# Fitting a nanobody to a strand and a helix

An aspartate sits on a helix of our target, a DHHA1 domain-containing protein from Streptomyces, close to a strand that offers its backbone for pairing. The starting nanobody reaches both. All structures and binding effects here are computed estimates, untested by experiment.

Target: ATDVDGTLVVTATTDGDARALALAVRERLPATRPGVVVVGSPAGERATLVAAVNGAARSAGRDASALVKRLLDGRGGGSPELAQGGGIPSDRLPGTLDSVPALLFRA

Starting nanobody: QVQLQESGGGLVQAGGSLRLSCAVSGSTESVDRTDWYRQAPGKQRELVASLYSDGRTNYADSVKGRFTITRDNAKNTVYLQMNSLKPEDTAVYYCHANDIVDRRYEIAIHYWGQGTQVTVSS

A model of the two together, with the target as the first chain:
Amino acid sequence: ATDVDGTLVVTATTDGDARALALAVRERLPATRPGVVVVGSPAGERATLVAAVNGAARSAGRDASALVKRLLDGRGGGSPELAQGGGIPSDRLPGTLDSVPALLFRA
Amino acid sequence: QVQLQESGGGLVQAGGSLRLSCAVSGSTESVDRTDWYRQAPGKQRELVASLYSDGRTNYADSVKGRFTITRDNAKNTVYLQMNSLKPEDTAVYYCHANDIVDRRYEIAIHYWGQGTQVTVSS
Repeated sequence: ATDVDGTLVVTATTDGDARALALAVRERLPATRPGVVVVGSPAGERATLVAAVNGAARSAGRDASALVKRLLDGRGGGSPELAQGGGIPSDRLPGTLDSVPALLFRA
Repeated sequence: QVQLQESGGGLVQAGGSLRLSCAVSGSTESVDRTDWYRQAPGKQRELVASLYSDGRTNYADSVKGRFTITRDNAKNTVYLQMNSLKPEDTAVYYCHANDIVDRRYEIAIHYWGQGTQVTVSS
């Protein structure tokens, strides 16, 4: 089957403000297409994840807080539109970001 | 924009072989990785094989030695050769591409194909 609802998934990494980058990327997504953004920010040995979803993604049932909790084994939180969590080892950040597209399509 | 189109799925008896194709079109210069995933009914979509732009490959343990991912650059097509198929390989197979659009922030747009069904009978 094709991608459910045509969700666009964008991942990124920054040494800076992950929340600001997630919001900036979300603003650039087409408003008519469900969009999910996940940004990681390593800080020494630990990293933070931020997830942001646009309005179309919310209408399609995507929830940023649920996504963060799945990525962080139940940790993290926020709103359905914007959520974050930390405490993952920085060397695990690339693999965590690579897992995002597949997690969106679980049955 | 990147578009992915899978083909080559079908019904095959255990022990048999299939080759899946993923035609990659559009603005493909920044695609860093093309992958095959699969999803069986009731299970989470899982990575099967990866092919990086520099030629590196990676495989899930469950398919090592049986599946091979390759690329034909002239056709801009990525293949998954599946040998010694088992009933547990039954799934919808999806092509995925990781298009790096900003290297400073490693901003990656993720694209998926529609999937192609592989059914392995005993």

Numbering is sequential along each chain and follows no antibody scheme. That aspartate is the target's D98, which forms a salt bridge with the binder's R33. The binder's CDR3 loop runs along the target strand from V9 to T13, while its framework rests on target P101, A102 and F105. Each trial changes the best binder so far, called the baseline.

## Trial 1: Y105->R

Binder Y105, in CDR3, makes a backbone hydrogen bond with target T13 and leans on T14 and L21. Y105->R is predicted to be neutral for binding, so the baseline stays. Arginine loses T14 but keeps the bond and reaches L21, perhaps because its long stem can stand in for the ring.

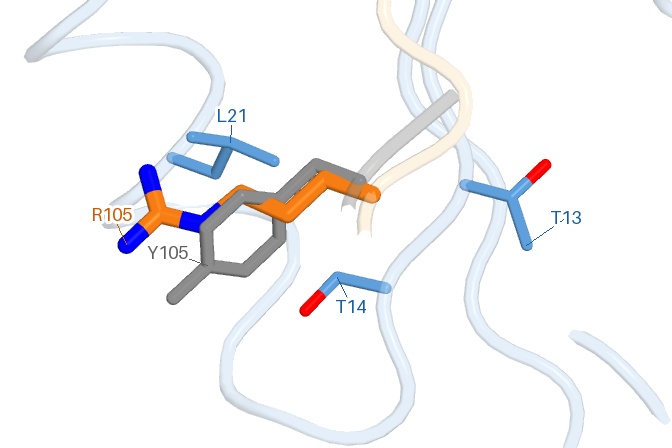
Y105->R near T13, T14 and L21, with the old side chain gray, the new one orange and the target blue. Each close-up shows one of several predicted models, with close polar atoms joined by dashes; a bond that most other predictions lack is treated as absent in the text.

## Trial 2: E106->L

Binder E106, in CDR3, lies against target T13. The predicted interface with E106->L is far better, and this becomes the baseline. Leucine only grazes target T11, A12 and T13, while the binder's framework Q44 gains hydrogen bonds to the backbone of target A102 and F105. Leucine's own contacts don't explain the gain, but shedding a charge beside an uncharged stretch of strand may help.

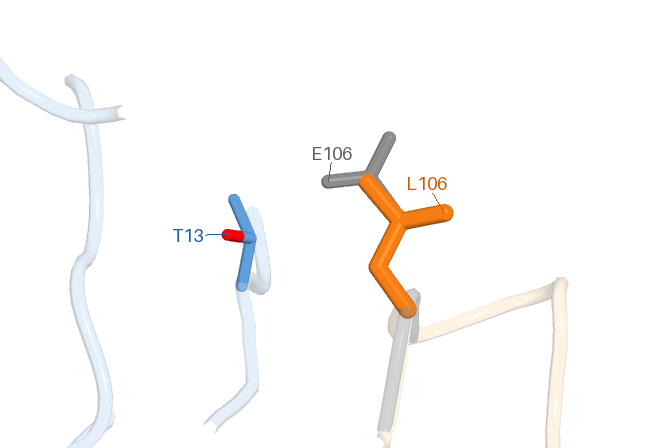
E106->L beside target T13.

## Trial 3: R33->K/Y105->N

Binder R33, in CDR1, pairs with target D98, and Y105 touches target T13, T14 and L21. With both changes made, the binder is expected to grip about as tightly as the baseline, which stays. Lysine finds no lasting contact. Asparagine keeps tyrosine's partners and adds a hydrogen bond to T14, so a loss and a gain could be cancelling.

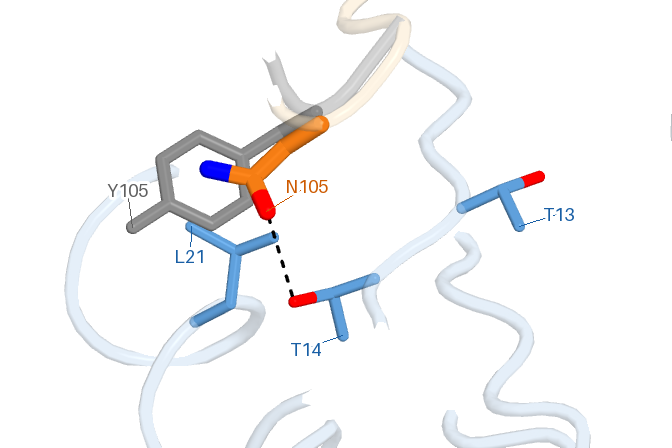
Y105->N with target T13, T14 and L21.

## Trial 4: R33->H

Here only R33, with its salt bridge to target D98, is replaced. The variant's predicted binding is far worse than the baseline's. Histidine makes no stable contact, and binder Q44 loses its bond to target F105. Lysine also lacked the bridge, so histidine's ring shape or weak charge may be the problem.

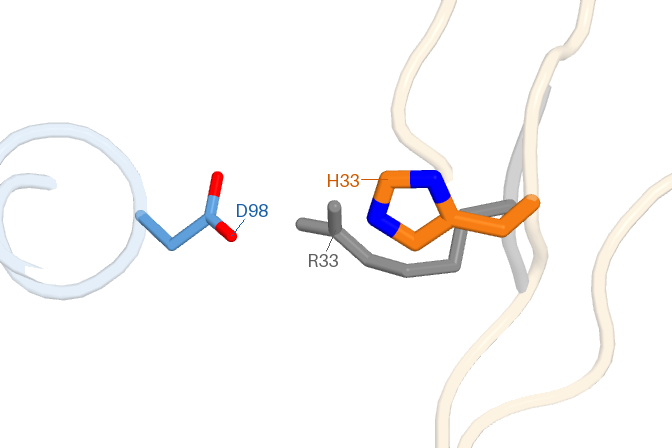
R33->H near target D98.

## Trial 5: Y105->V/H110->R

Binder Y105 sits by target T13, T14 and L21. H110, also in CDR3, bonds to target V9's backbone and to T11, and nestles against V9, V10, T11 and P101. This variant is predicted to bind far worse. It has no reliable modeled placement, and the pair alone cannot show which change is responsible.

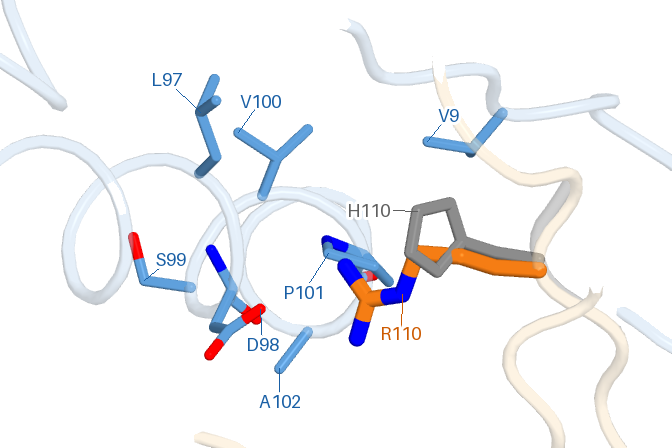
H110->R laid onto the earlier design's pose, with target V9 and the stretch from L97 to A102.

## Trial 6: I109->T

Binder I109, in CDR3, only brushes target L8, V9 and V10. I109->T is expected to be very detrimental to binding, and the model cannot place the variant with confidence. A smaller, polar side chain may suit this greasy patch poorly, or isoleucine may support the loop's shape.

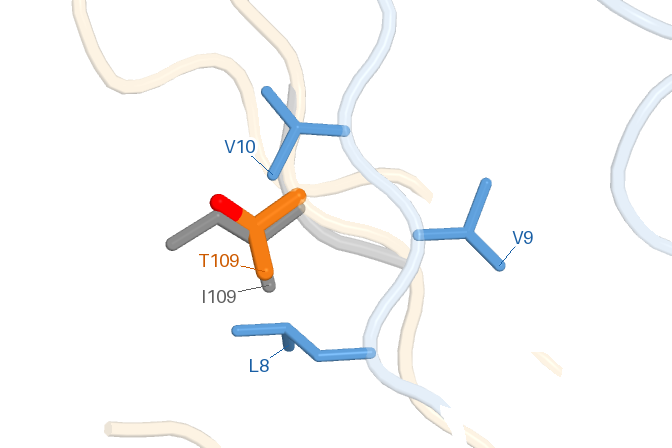
I109->T beside target L8, V9 and V10.

## Trial 7: Y105->V

Valine now comes alone, replacing the tyrosine that meets target T13, T14 and L21. The predicted interface is far worse, enough that valine could account for trial 5. It keeps the T13 bond and L21 contact but loses T14, and binder H110 slips off target V10. Arginine lost T14 harmlessly, so valine's branching next to the backbone is a more plausible cause.

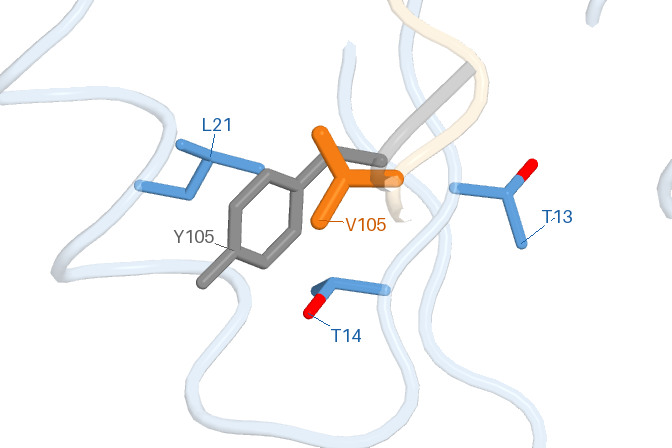
Y105->V with target T13, T14 and L21.

## Trial 8: L106->I/A108->P

Binder L106 skims target T11 to T13, and A108 makes a backbone hydrogen bond with T11. With these changes, the binder is expected to grip far more loosely, and its position becomes uncertain. Proline has no backbone NH to donate and could disrupt strand pairing, though isoleucine may contribute too.

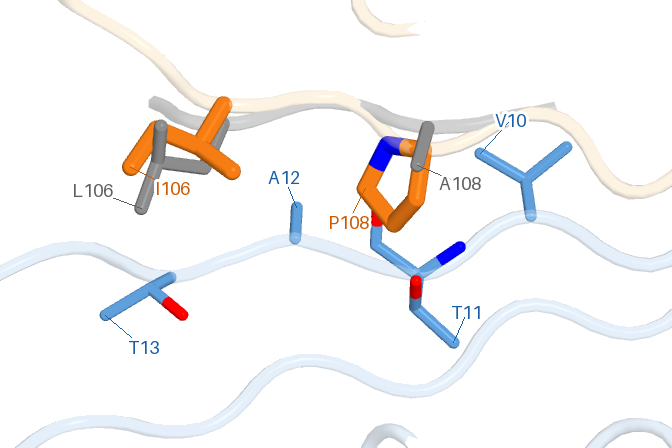
L106->I/A108->P laid onto the earlier design's pose, along target V10 to T13.

## Trial 9: R33->F

Phenylalanine replaces the binder arginine that pairs with target D98. Predicted binding is far worse, with no dependable placement. As with histidine, a rigid ring seems a poor substitute for a flexible, positive side chain near this acid.

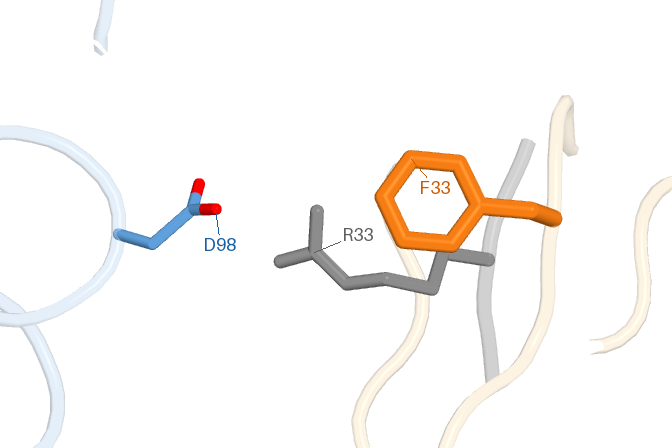
R33->F near target D98.

## Trial 10: N98->R/H110->Y

The binder's N98, in CDR3, has no lasting target contact, while H110 meets target V9 to T11 and P101. This variant is predicted to bind better, and it becomes the baseline.

Binder R98 forms a salt bridge with target D98. Y110 keeps histidine's hydrogen bonds, gives up V10, and both touches and hydrogen-bonds to D98. Binder H96 and W112 gain contacts with target P101 and A102 respectively, while I107 eases off A12. Both new side chains engage the aspartate, so either or both could supply the gain.

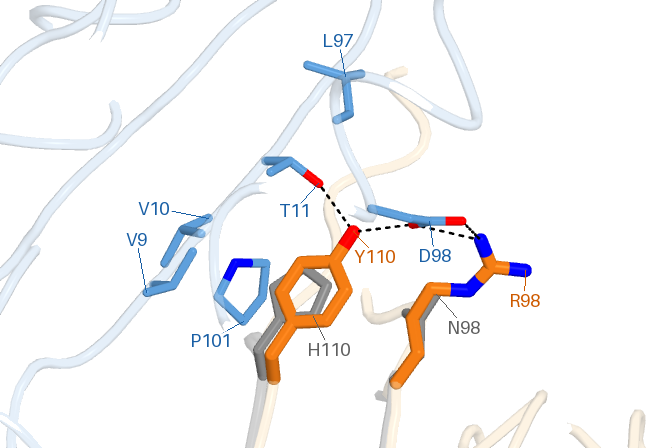
N98->R/H110->Y with target V9, T11, D98 and P101.

## Trial 11: Y110->D

Binder Y110 spans the site, from target V9 and T11 to D98 and P101. Y110->D is computed to be very detrimental to binding, and no trustworthy placement emerges. Aspartate removes the ring and would bring negative charge near target D98.

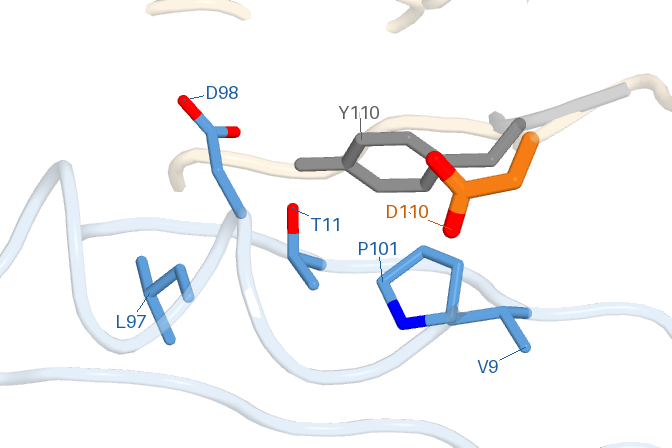
Y110->D laid onto the earlier design's pose, near target V9, T11, D98 and P101.

## Trial 12: Y110->L

Leucine replaces the same tyrosine between the target's strand and helix. The predicted interface is far worse, again without a clear placement. Greasy bulk seems insufficient here, perhaps because leucine lacks both a flat ring and a side-chain hydrogen-bonding group.

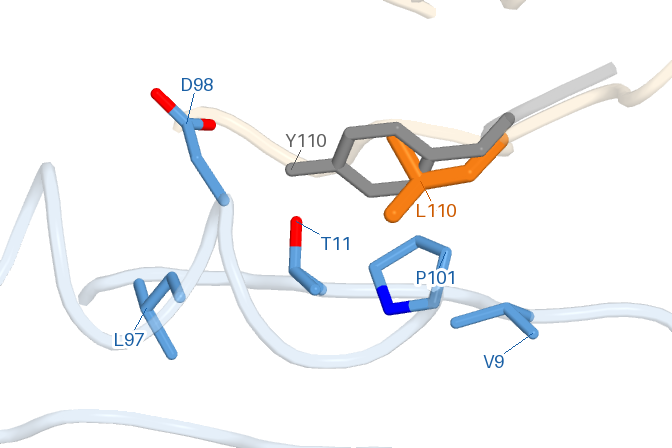
Y110->L among target V9, T11, D98 and P101.

## Trial 13: R33->K

Binder R33 now shares target D98 with R98 and Y110. With lysine there, the binder is expected to grip about as tightly, and the baseline keeps arginine. Lysine only brushes D98, suggesting that a flexible, positive residue suffices without a steady bridge.

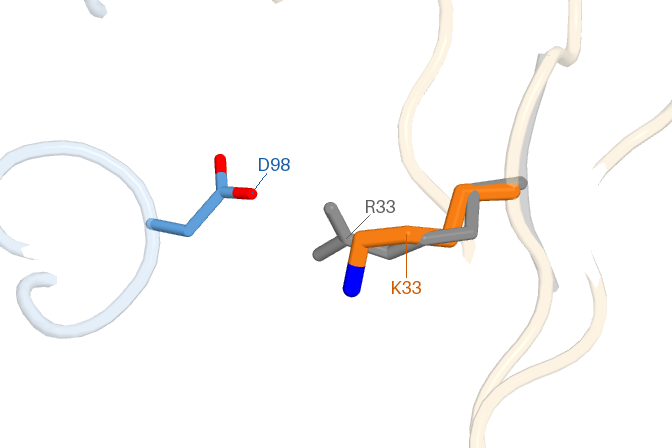
R33->K near target D98.

## Trial 14: R98->I/Y110->N

Binder R98 pairs with target D98, and Y110 touches V9, T11, D98 and P101. The variant's predicted binding is far worse, and its placement is unresolved. Removing the charge and the ring together probably weakens the modeled hold on the target helix.

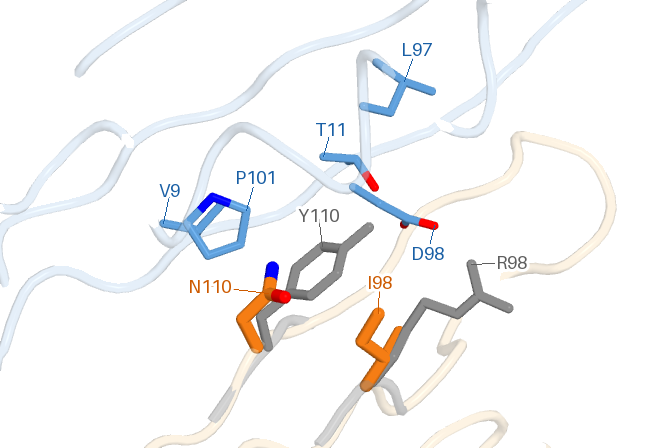
R98->I/Y110->N laid onto the earlier design's pose, near target V9, T11, D98 and P101.

## Trial 15: R98->I

This time only binder R98, with its bridge to target D98, changes. The variant is predicted to bind worse. Isoleucine makes no stable contact, which suggests the bridge is useful. The drop is milder than in trial 14, implying that Y110->N adds its own cost.

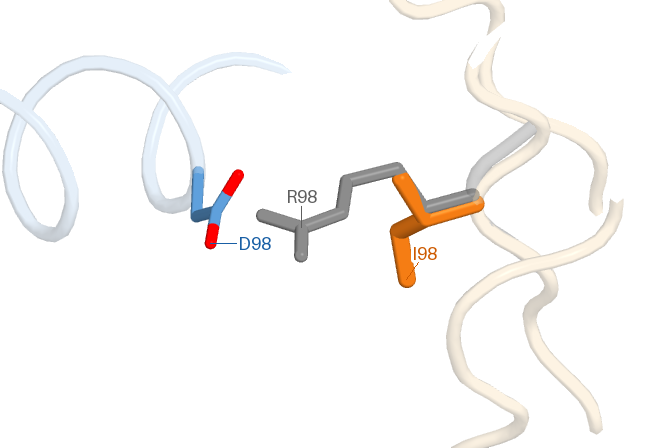
R98->I near target D98.

## Trial 16: L106->A/I107->P

In this baseline, binder L106 rests on target T13, and I107 skims V10 to A12. The pair is expected to be very detrimental to binding. Both replacements only graze the strand, and binder Y105 loses target T14 and L21. Proline may distort the loop, but its effect cannot be separated from the loss of leucine.

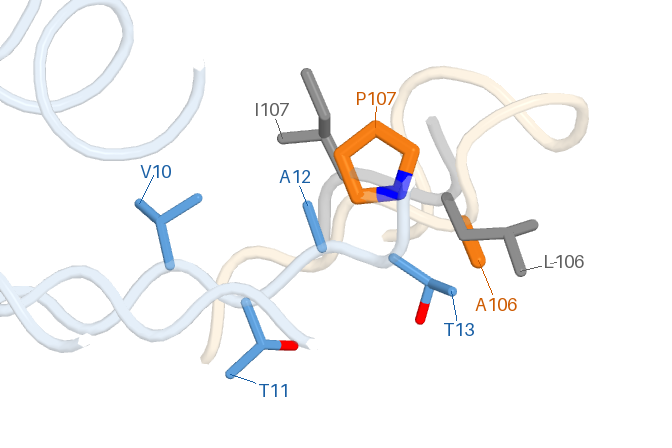
L106->A/I107->P along target V10 to T13.

## Trial 17: L106->M

Methionine replaces the binder leucine lying against target T13. The predicted interface is about equal to the baseline's, so leucine stays. Methionine lightly touches T11 to T13, suggesting that a sizeable nonpolar side chain serves without a snug fit.

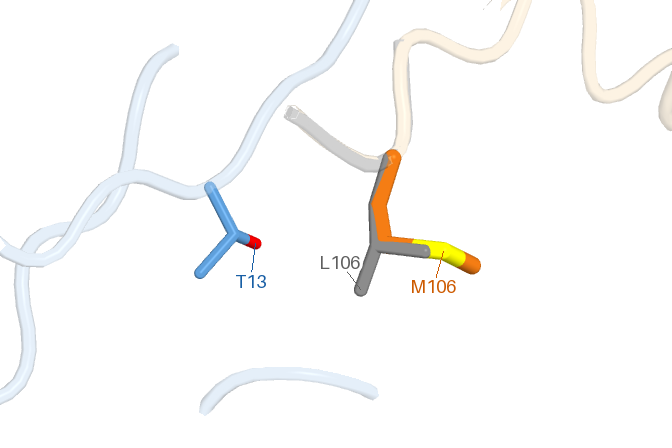
L106->M beside target T13.

## Trial 18: A108->V/Y110->H

Binder A108 pairs with target T11's backbone, and Y110 links V9 and T11 to D98 and P101. With both changed, the binder is expected to grip far more loosely. The backbone bonds survive, but histidine misses D98, and binder H96 and W112 lose the contacts gained in trial 10. Tyrosine's reach probably matters, though valine may share the blame.

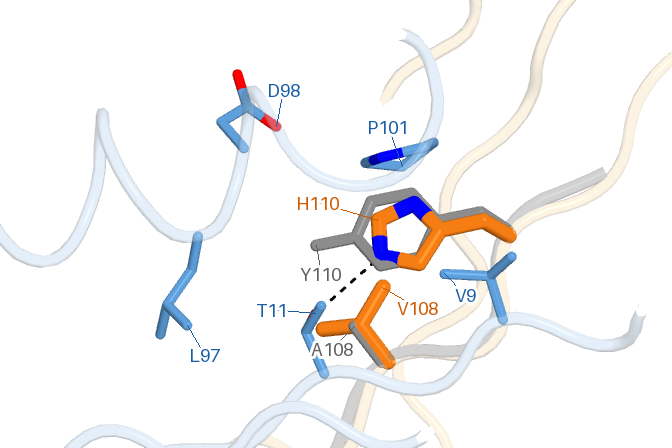
A108->V/Y110->H near target V9, T11, D98 and P101.

## Trial 19: Y105->I/I109->F

Binder Y105 meets target T13, T14 and L21, while I109 brushes L8 to V10. The variant's predicted binding is worse. Phenylalanine settles against L8 and V10, but the new isoleucine loses T14 and binder Y110 no longer rests on target D98. Isoleucine branches like valine, which could explain the drop, though neither change is isolated.

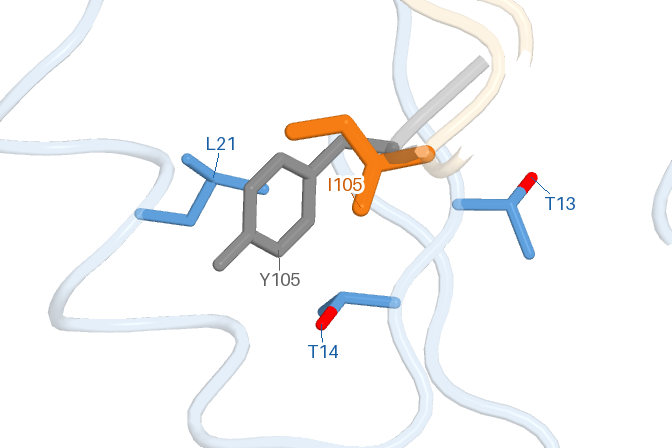
Y105->I with target T13, T14 and L21.

## What this target wants

The best design comes from trial 10 and carries N98->R/E106->L/H110->Y. Its modeled interface is confident, and its predicted binding is far better than the starting nanobody's.

Final nanobody: QVQLQESGGGLVQAGGSLRLSCAVSGSTESVDRTDWYRQAPGKQRELVASLYSDGRTNYADSVKGRFTITRDNAKNTVYLQMNSLKPEDTAVYYCHARDIVDRRYLIAIYYWGQGTQVTVSS

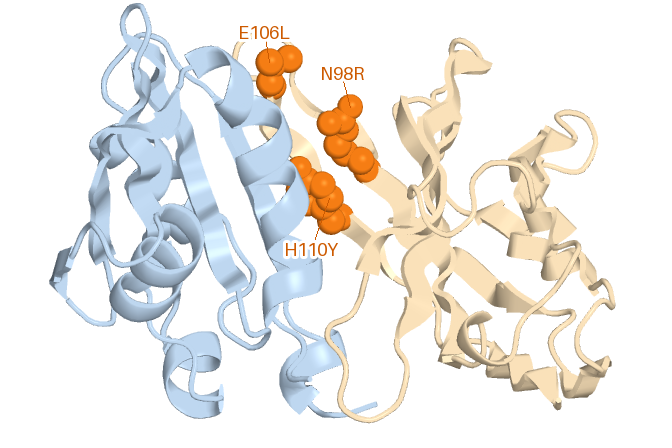
The whole complex, with the target pale blue, the binder pale orange and the changed side chains as orange spheres.

The predictions favor a CDR3 that pairs with the target strand, through backbone bonds from binder positions 105, 108 and 110 to target T13, T11 and V9. Along this stretch they favor tyrosine or arginine at 105 (asparagine is tolerated alongside R33->K), leucine or methionine at 106, and keeping A108 and I109.

Around target D98, they favor arginine or lysine at binder position 33, arginine at 98, and a tyrosine at 110 that reaches both strand and helix. The framework, never varied here, completes the modeled interface: binder Y37, Q44, R45 and W112 meet target P101, A102 and F105, while Q39 bonds to target R106's backbone and R45 pairs with D5.

The predictions argue against rings at binder position 33, valine at 105, glutamate at 106, threonine at 109, isoleucine at 98, and aspartate or leucine at 110. Isoleucine at 105 and proline at 107 or 108 also look risky, although each appears only alongside another change.